Nanobody substitutions against a Bacillus DUF3221 domain-containing protein

The target is a DUF3221 domain-containing protein from Bacillus: MRKIGILVLAFFAFISGCNDKEENKIKTPKMQNLVGFILFKDDKSAVFLEGKHAPEKEDFELSQDRLIRKYKNHVVILGLSQIENKEDLVAGKKMKVWFNTLKESDPPKATIKKFNWL

The starting nanobody, numbered sequentially along the chain: QVQLQESGGGLVQAGDSLRLSCAASGRLIGIKNMGWFRQAPGKEREFVAGINLLDDSTHYADFVKGRFTISRDNVKNTVYLQMNSLKPEDTAVYYCAAVRFDYDLTDVGEIAYWGQGTQVTVSS

Folding the sequences together gives this model.
């Protein structure tokens, strides 16, 4: 884990001589997040349905291609290479996922850094 | 492509009410906050009201608190602005706006998507 928030603590030492506008100027990059549900996963990726409404029971019987077509505008493909314990991912449970960048492919893709259950 | 389509504007008398609607369509991935700005002739576009689409929390500009209420219909992907006790000073083009992720809806420079606007005119 090399991406620690060390830069946040240095702001006082650096900005005392700057025209600081009352706010902290040095910030760690902010990760983006989405809320939703995993519908399908394999060892490398997952089909993620973005939204707060739980998927239908029948959705968990559909192929990856069918899910992408059914939910076209609400699906993100999650890359799982950067999380430990990806085996703990559970389809159908509401969760929040974090990532640095959403790639605007069709469907969009994001390599997630962490997740929490909601 | 995200499209925001406003409706409900019009000409009314001071003291009247109007309800604006904004229907969102397209790829809505990461749209977490939606709301309204307005622009009177010769003025800058200014924040009016916003709603968080995950928890329905709301935020209002100080000048409209108590008279305007923002709400939404999750099934229809539609956000509403109920405007009561309208004043001539409320005359403006009202724009629906949306931000992605944790961008700040109150900052005009962080808006990802805009509607085309709907005119509200309040006569005295």
């Amino acid at each position: 884990m090399r991406k620690i928030g060390i830069l946040v603590l240095a702001f006082f030492a650096f900005i005392s001589g700057c025209n600081d506008k009352e706010e902290n100027k040095i910030k760690t990059p902010k990760m983006q997040n989405l809320v939703g549900f995993i519908l399908f996963k394999d060892d490398k990726s997952a089909v993620f349905l973005e939204g707060k409404h739980a998927p239908e029971k029948e959705d968990f019987e559909l192929s990856q291609d069918r899910l992408i077509r059914k939910y076209k505008n609400h699906v993100v493909i999650l890359g799982l290479s950067q999380i430990e314990n990806k085996e703990d991912l559970v389809a159908g449970k509401k969760m929040k996922v974090w990532f640095n960048t959403l790639k605007e492919s069709d469907p969009p893709k994001a390599t997630i850094k962490k997740f929490n259950w909601l | 492509q995200v499209q925001l389509q406003e409706s409900g504007g019009g000409l009314v008398q001071a003291g009247d009410s109007l309800r604006l609607s904004c229907a969102a369509s397209g790829r809505l991935i990461g749209i977490k906050n939606m709301g309204w700005f307005r622009q009177a002739p010769g003025k800058e576009r200014e924040f009016v009201a916003g709603i968080n689409l995950l928890d329905d929390s709301t935020h209002y500009a100080d000048f409209v608190k108590g008279r305007f209420t923002i709400s939404r219909d999750n099934v229809k992907n539609t956000v509403y602005l109920q405007m009561n006790s309208l004043k001539p000073e409320d005359t403006a083009v009202y724009y629906c706006a949306a931000v992605r992720f944790d961008y700040d809806l109150t900052d005009v420079g962080e808006i990802a998507y805009w509607g085309q606007g709907t005119q509200v005119t309040v006569s005295s």

Every structure and every effect on binding described here is a computed prediction, not a measurement.

Trial 1. With R100->T in CDR3, the modelled interface deteriorates sharply. The binder's R100 forms a salt bridge with target E104, and the threonine variant has no reliable pose. Threonine is short and uncharged, so the loss probably reflects arginine's reach and chemistry. The starting design stays.

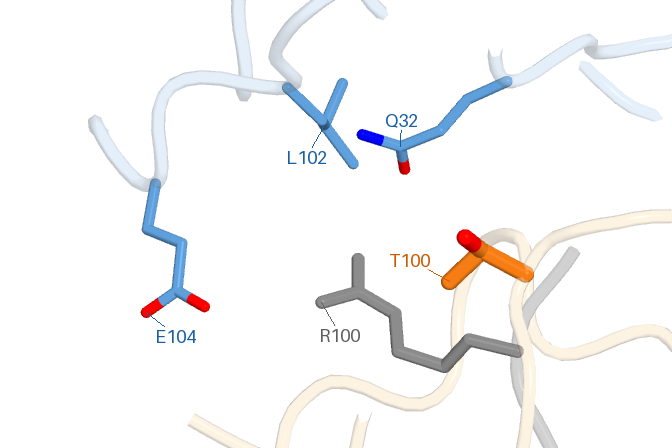
R100->T near target Q32, L102 and E104, with the old side chain gray, the new one orange and target residues blue. These views use one predicted model apiece and draw its polar contacts as dashes; the discussion ignores those that don't recur across predictions.

Trial 2. G26->Y + F101->M + Y103->D + E110->D improves the modelled interface and becomes the best design so far. In CDR3, Y103 and E110 had no stable contacts, whereas both new aspartates form salt bridges with the positively charged target K30. F101 lay against target Q32, L34, F99 and L102, while the flexible M101 lies along K30, M31 and Q32. In CDR1, position 26 goes from grazing target N73 to grazing H74.

The pose shifts too. Binder R27 exchanges target S105 and P108 for a backbone hydrogen bond with N73, I29 trades V76 for L102, and R100 gains a hydrogen bond to Q32. Charge pairing at K30 plausibly helps, but no single substitution can be credited.

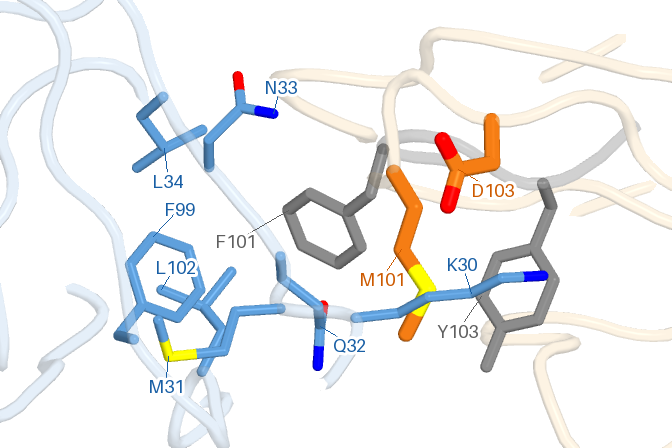
F101->M and Y103->D with target K30, M31, Q32, N33, L34, F99 and L102.

Trial 3. The modelled interface improves with D107->N + I111->V + A112->N, all in CDR3, and all three are carried forward. A112 only brushed target Q32, and the larger N112 packs against it. N107 lightly touches target K30, where D107 had no lasting contact, and position 111 has none before or after. Binder K32 picks up a hydrogen bond to the backbone of target N33 but stops packing against that residue, and I29 loses L102. Better filling beside Q32 may contribute, though this trial does not isolate it.

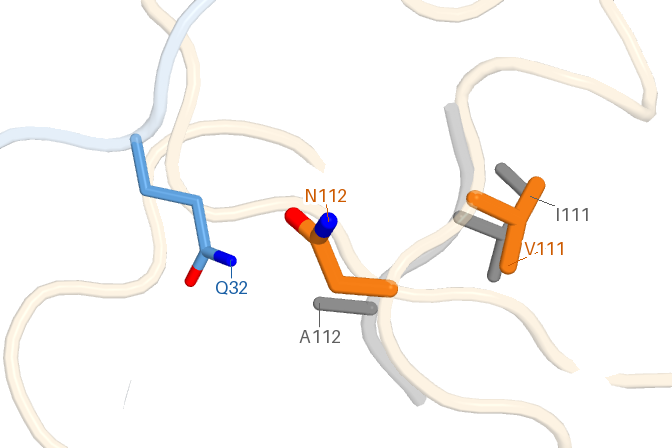
A112->N and I111->V with target Q32.

Trial 4. D110->E makes the modelled interface deteriorate severely, so aspartate stays. Binder D110 both rests against target K30 and forms a salt bridge with it, while the variant cannot be placed with confidence. Glutamate keeps the charge and adds just one methylene, which suggests that the carboxylate's exact position matters.

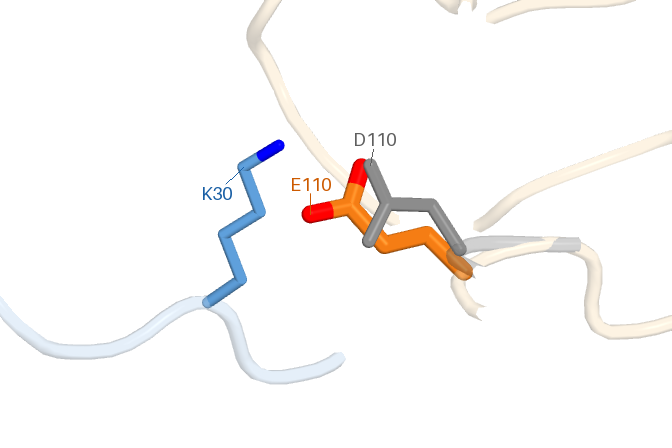
D110->E beside target K30, overlaid on the earlier design's pose.

Trial 5. Under M101->F, the modelled interface deteriorates greatly, and methionine is kept. Binder M101 lies against target K30 and M31, and no dependable pose emerges with phenylalanine. The ring was accommodated in the starting design, but the shifted pose may need a slimmer, more flexible side chain.

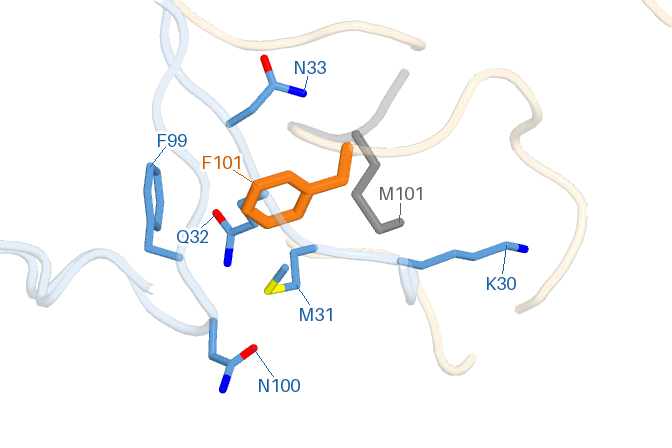
M101->F overlaid on the earlier pose, with target K30, M31, Q32, N33, F99 and N100.

Trial 6. R27->N + I29->Y + D103->W + Y113->H brings a large deterioration of the modelled interface and is dropped. Before the change, binder R27 has its backbone hydrogen bond with target N73, I29 nestles among L34, E50, N73 and H74, D103 rests on K30, and Y113 packs against and hydrogen-bonds to E104. The variant's placement is uncertain. New aromatic bulk at 29 or 103 could crowd the target, but any of the four may be responsible.

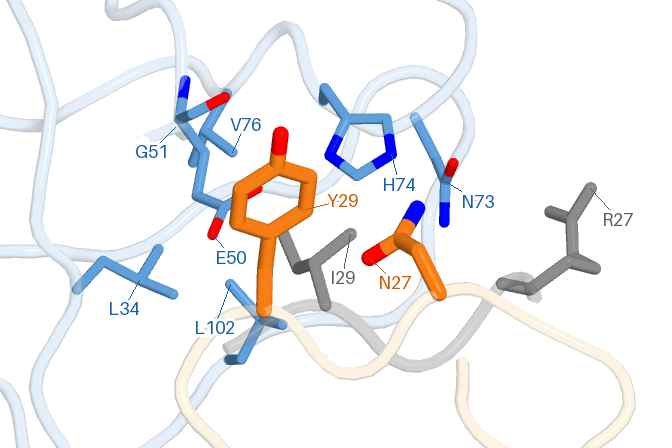
I29->Y and R27->N overlaid on the earlier pose, with target L34, E50, G51, N73, H74, V76 and L102.

Trial 7. N112->I improves the modelled interface, giving a new best design so far. Both side chains pack against target Q32, and binder I29 regains its contact with target L102. Although glutamine has a polar tip, its methylenes offer a nonpolar surface, which isoleucine probably covers better than asparagine does.

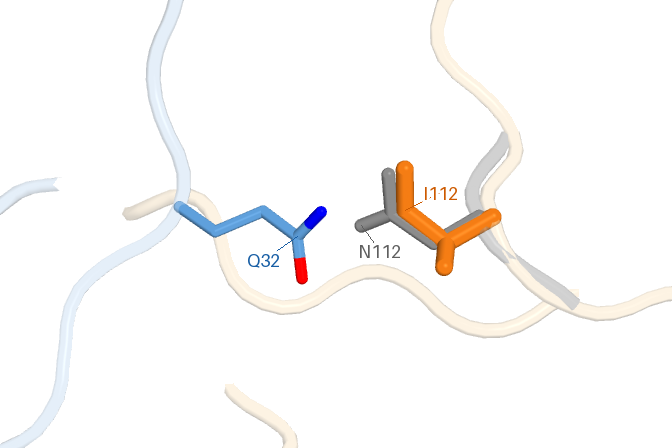
N112->I next to target Q32.

Trial 8. After D103->Y, the modelled interface deteriorates markedly, and the substitution is discarded. Binder D103 packs against target K30, while restoring the original tyrosine leaves no trustworthy pose. A small acidic side chain seems to suit the lysine's surroundings, even though the salt bridge seen in trial 2 is no longer evident.

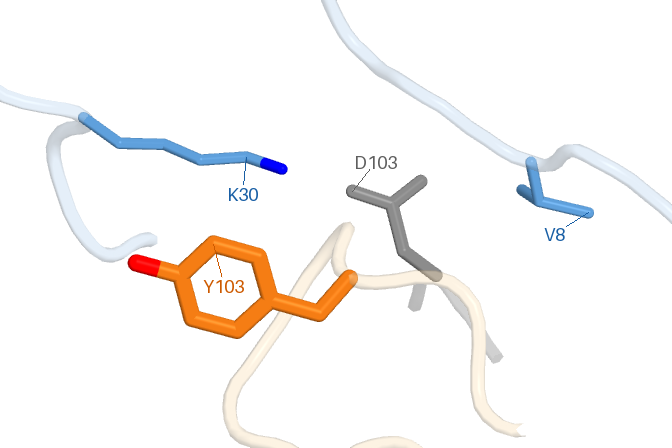
D103->Y with target V8 and K30.

Trial 9. The modelled interface deteriorates heavily with I29->T + R100->S + I112->N, and none is kept. By now binder R100 is central: it lies against target Q32, N33, L34, F99 and L102, hydrogen-bonds to Q32, and pairs backbone to backbone with N33. Serine could not cover that surface, and the other two substitutions put polar groups where isoleucines pack. The variant has no clear pose, and the individual effects cannot be separated.

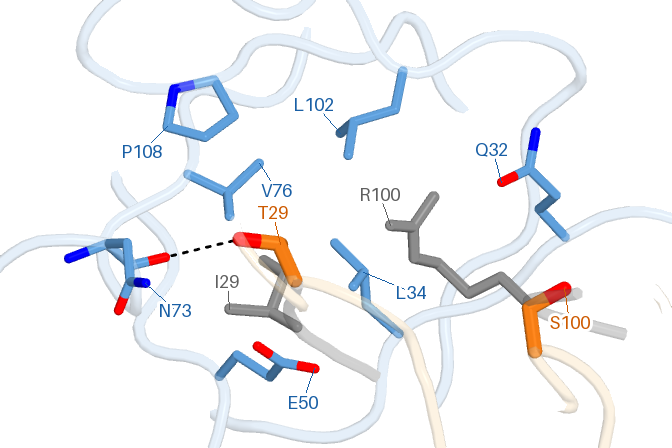
I29->T and R100->S with target Q32, L34, E50, N73, V76, L102 and P108.

Trial 10. For R27->E + K32->R + R100->K + I112->T, the modelled interface deteriorates steeply, leaving the best design so far unchanged. Binder K32 hydrogen-bonds to target N33, including its backbone, and R27, R100 and I112 hold the contacts already described. None can be confirmed in the variant, whose pose is unreliable. The swaps at 32 and 100 preserve charge but alter hydrogen-bonding geometry. That may matter, as may the charge reversal at 27 or the smaller residue at 112.

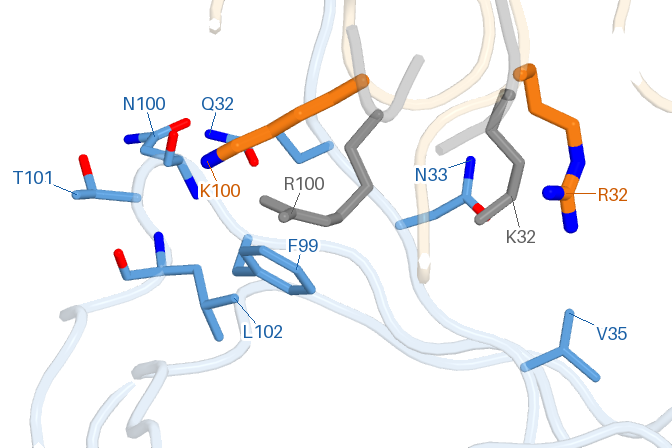
R100->K and K32->R overlaid on the earlier pose, with target Q32, N33, V35, F99, N100, T101 and L102.

Trial 11. I29->H causes the modelled interface to deteriorate badly, so isoleucine remains. Binder I29 sits among target L34, E50, N73, H74 and L102, and the histidine variant finds no convincing pose. A flat, polar ring is probably a poor substitute for a branched aliphatic side chain against the two leucines.

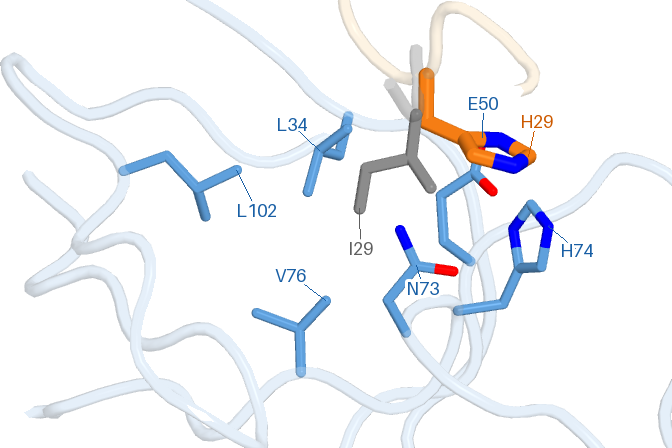
I29->H overlaid on the earlier pose, with target L34, E50, N73, H74, V76 and L102.

Trial 12. With D110->W, the modelled interface deteriorates drastically, and aspartate is retained. The bulky, neutral indole cannot reproduce the salt bridge to target K30, and the pose becomes uncertain. Together with trial 4, this suggests a need for both short length and negative charge.

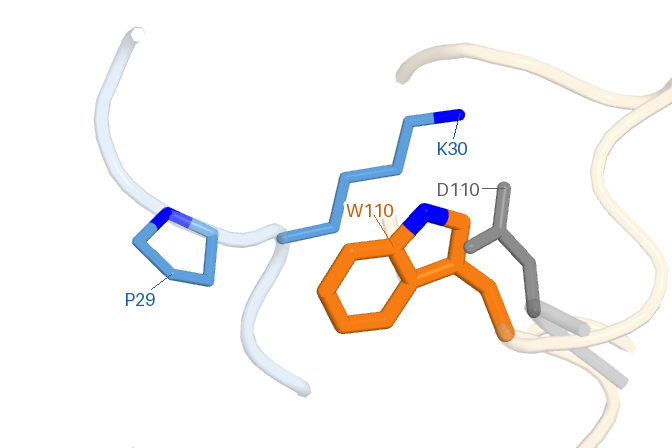
D110->W overlaid on the earlier pose, with target P29 and K30.

Trial 13. A large deterioration of the modelled interface follows D103->Q, which is not adopted. Aspartate's packing against target K30 gives way to a complex with no settled pose. Glutamine is polar but, like tyrosine, larger and neutral, so polarity alone appears insufficient. Whether size or charge matters more remains open.

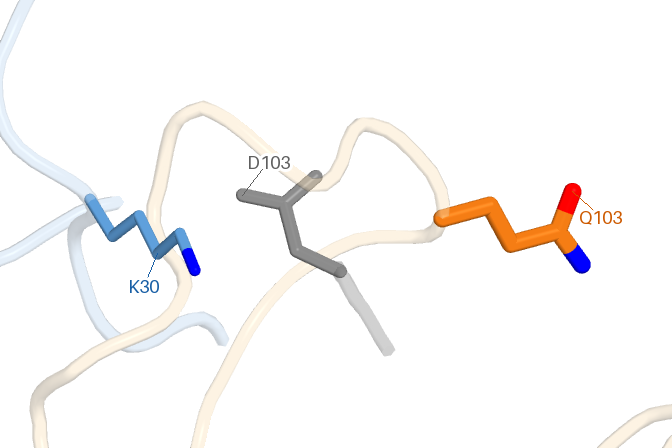
D103->Q beside target K30, overlaid on the earlier pose.

Trial 14. R27->Y + I29->R + D104->E + D110->F makes the modelled interface deteriorate strongly and is set aside. It puts a long, charged side chain in binder I29's packing site and removes D110's salt bridge to target K30. It also alters R27, which bonds with target N73, and D104, which only skims K30. No credible pose results. The changes at 29 and 110 are likely suspects, given the single substitutions there.

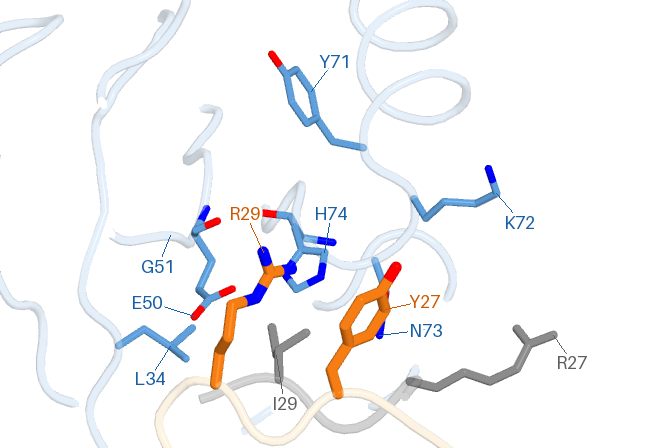
I29->R and R27->Y overlaid on the earlier pose, with target L34, E50, G51, Y71, K72, N73 and H74.

Trial 15. The modelled interface deteriorates substantially with I29->V + R100->P + M101->E + D102->E, so the best design so far stands. Binder D102 hydrogen-bonds to target N33 and forms a salt bridge with K96, and a longer side chain could misalign both. Proline removes R100's reach and backbone NH, glutamate puts charge where M101 packs, and valine shortens I29. The variant lacks a reliable pose, so these explanations remain inferences.

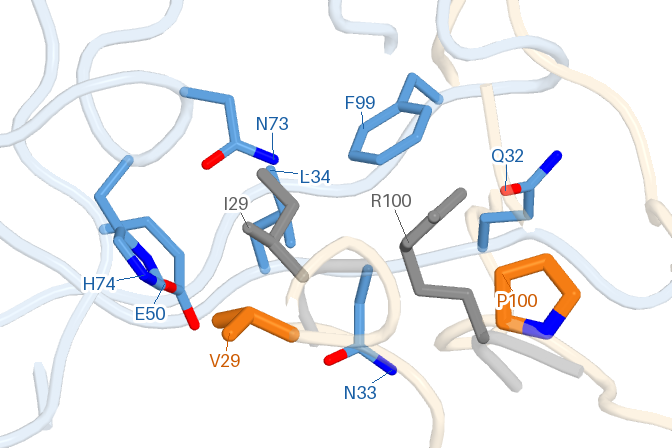
I29->V and R100->P overlaid on the earlier pose, with target Q32, N33, L34, E50, N73, H74 and F99.

The best design overall comes from trial 7 and carries G26->Y + F101->M + Y103->D + D107->N + E110->D + I111->V + A112->I. Its modelled interface is confidently placed and greatly improved over the start.

Final sequence: QVQLQESGGGLVQAGDSLRLSCAASYRLIGIKNMGWFRQAPGKEREFVAGINLLDDSTHYADFVKGRFTISRDNVKNTVYLQMNSLKPEDTAVYYCAAVRMDDDLTNVGDVIYWGQGTQVTVSS

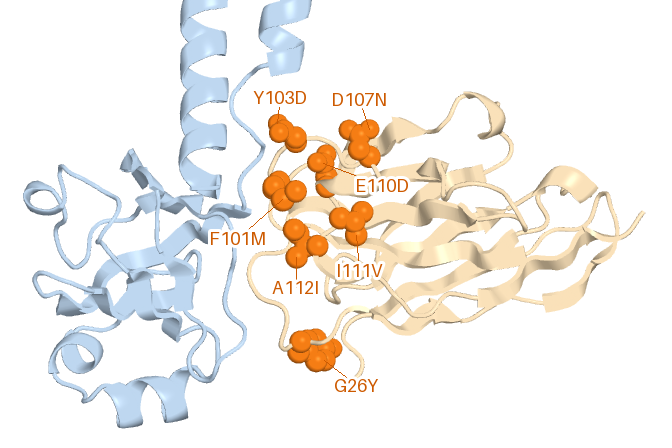
The final complex, with the target pale blue, the binder pale orange and side chains that differ from the start as orange spheres.

The predictions favor a binder whose CDR3 follows the target from K30 to L34. That means short acidic residues at binder 103 and 110 beside K30, a flexible methionine at 101, and a nonpolar isoleucine at 112 against Q32. Arginine at 100 spans Q32 to L34, F99 and L102, while CDR1's aliphatic I29 fills the site around L34, H74 and L102.

Binder R27, K32, D102 and Y113 add polar contacts with target N73, N33, K96 and E104, though none was tested alone. The predictions argue against rings at 29 or 101, shortening 100, and larger or neutral residues at 103 and 110. In this pose, even aspartate to glutamate at 110 is strongly disfavored.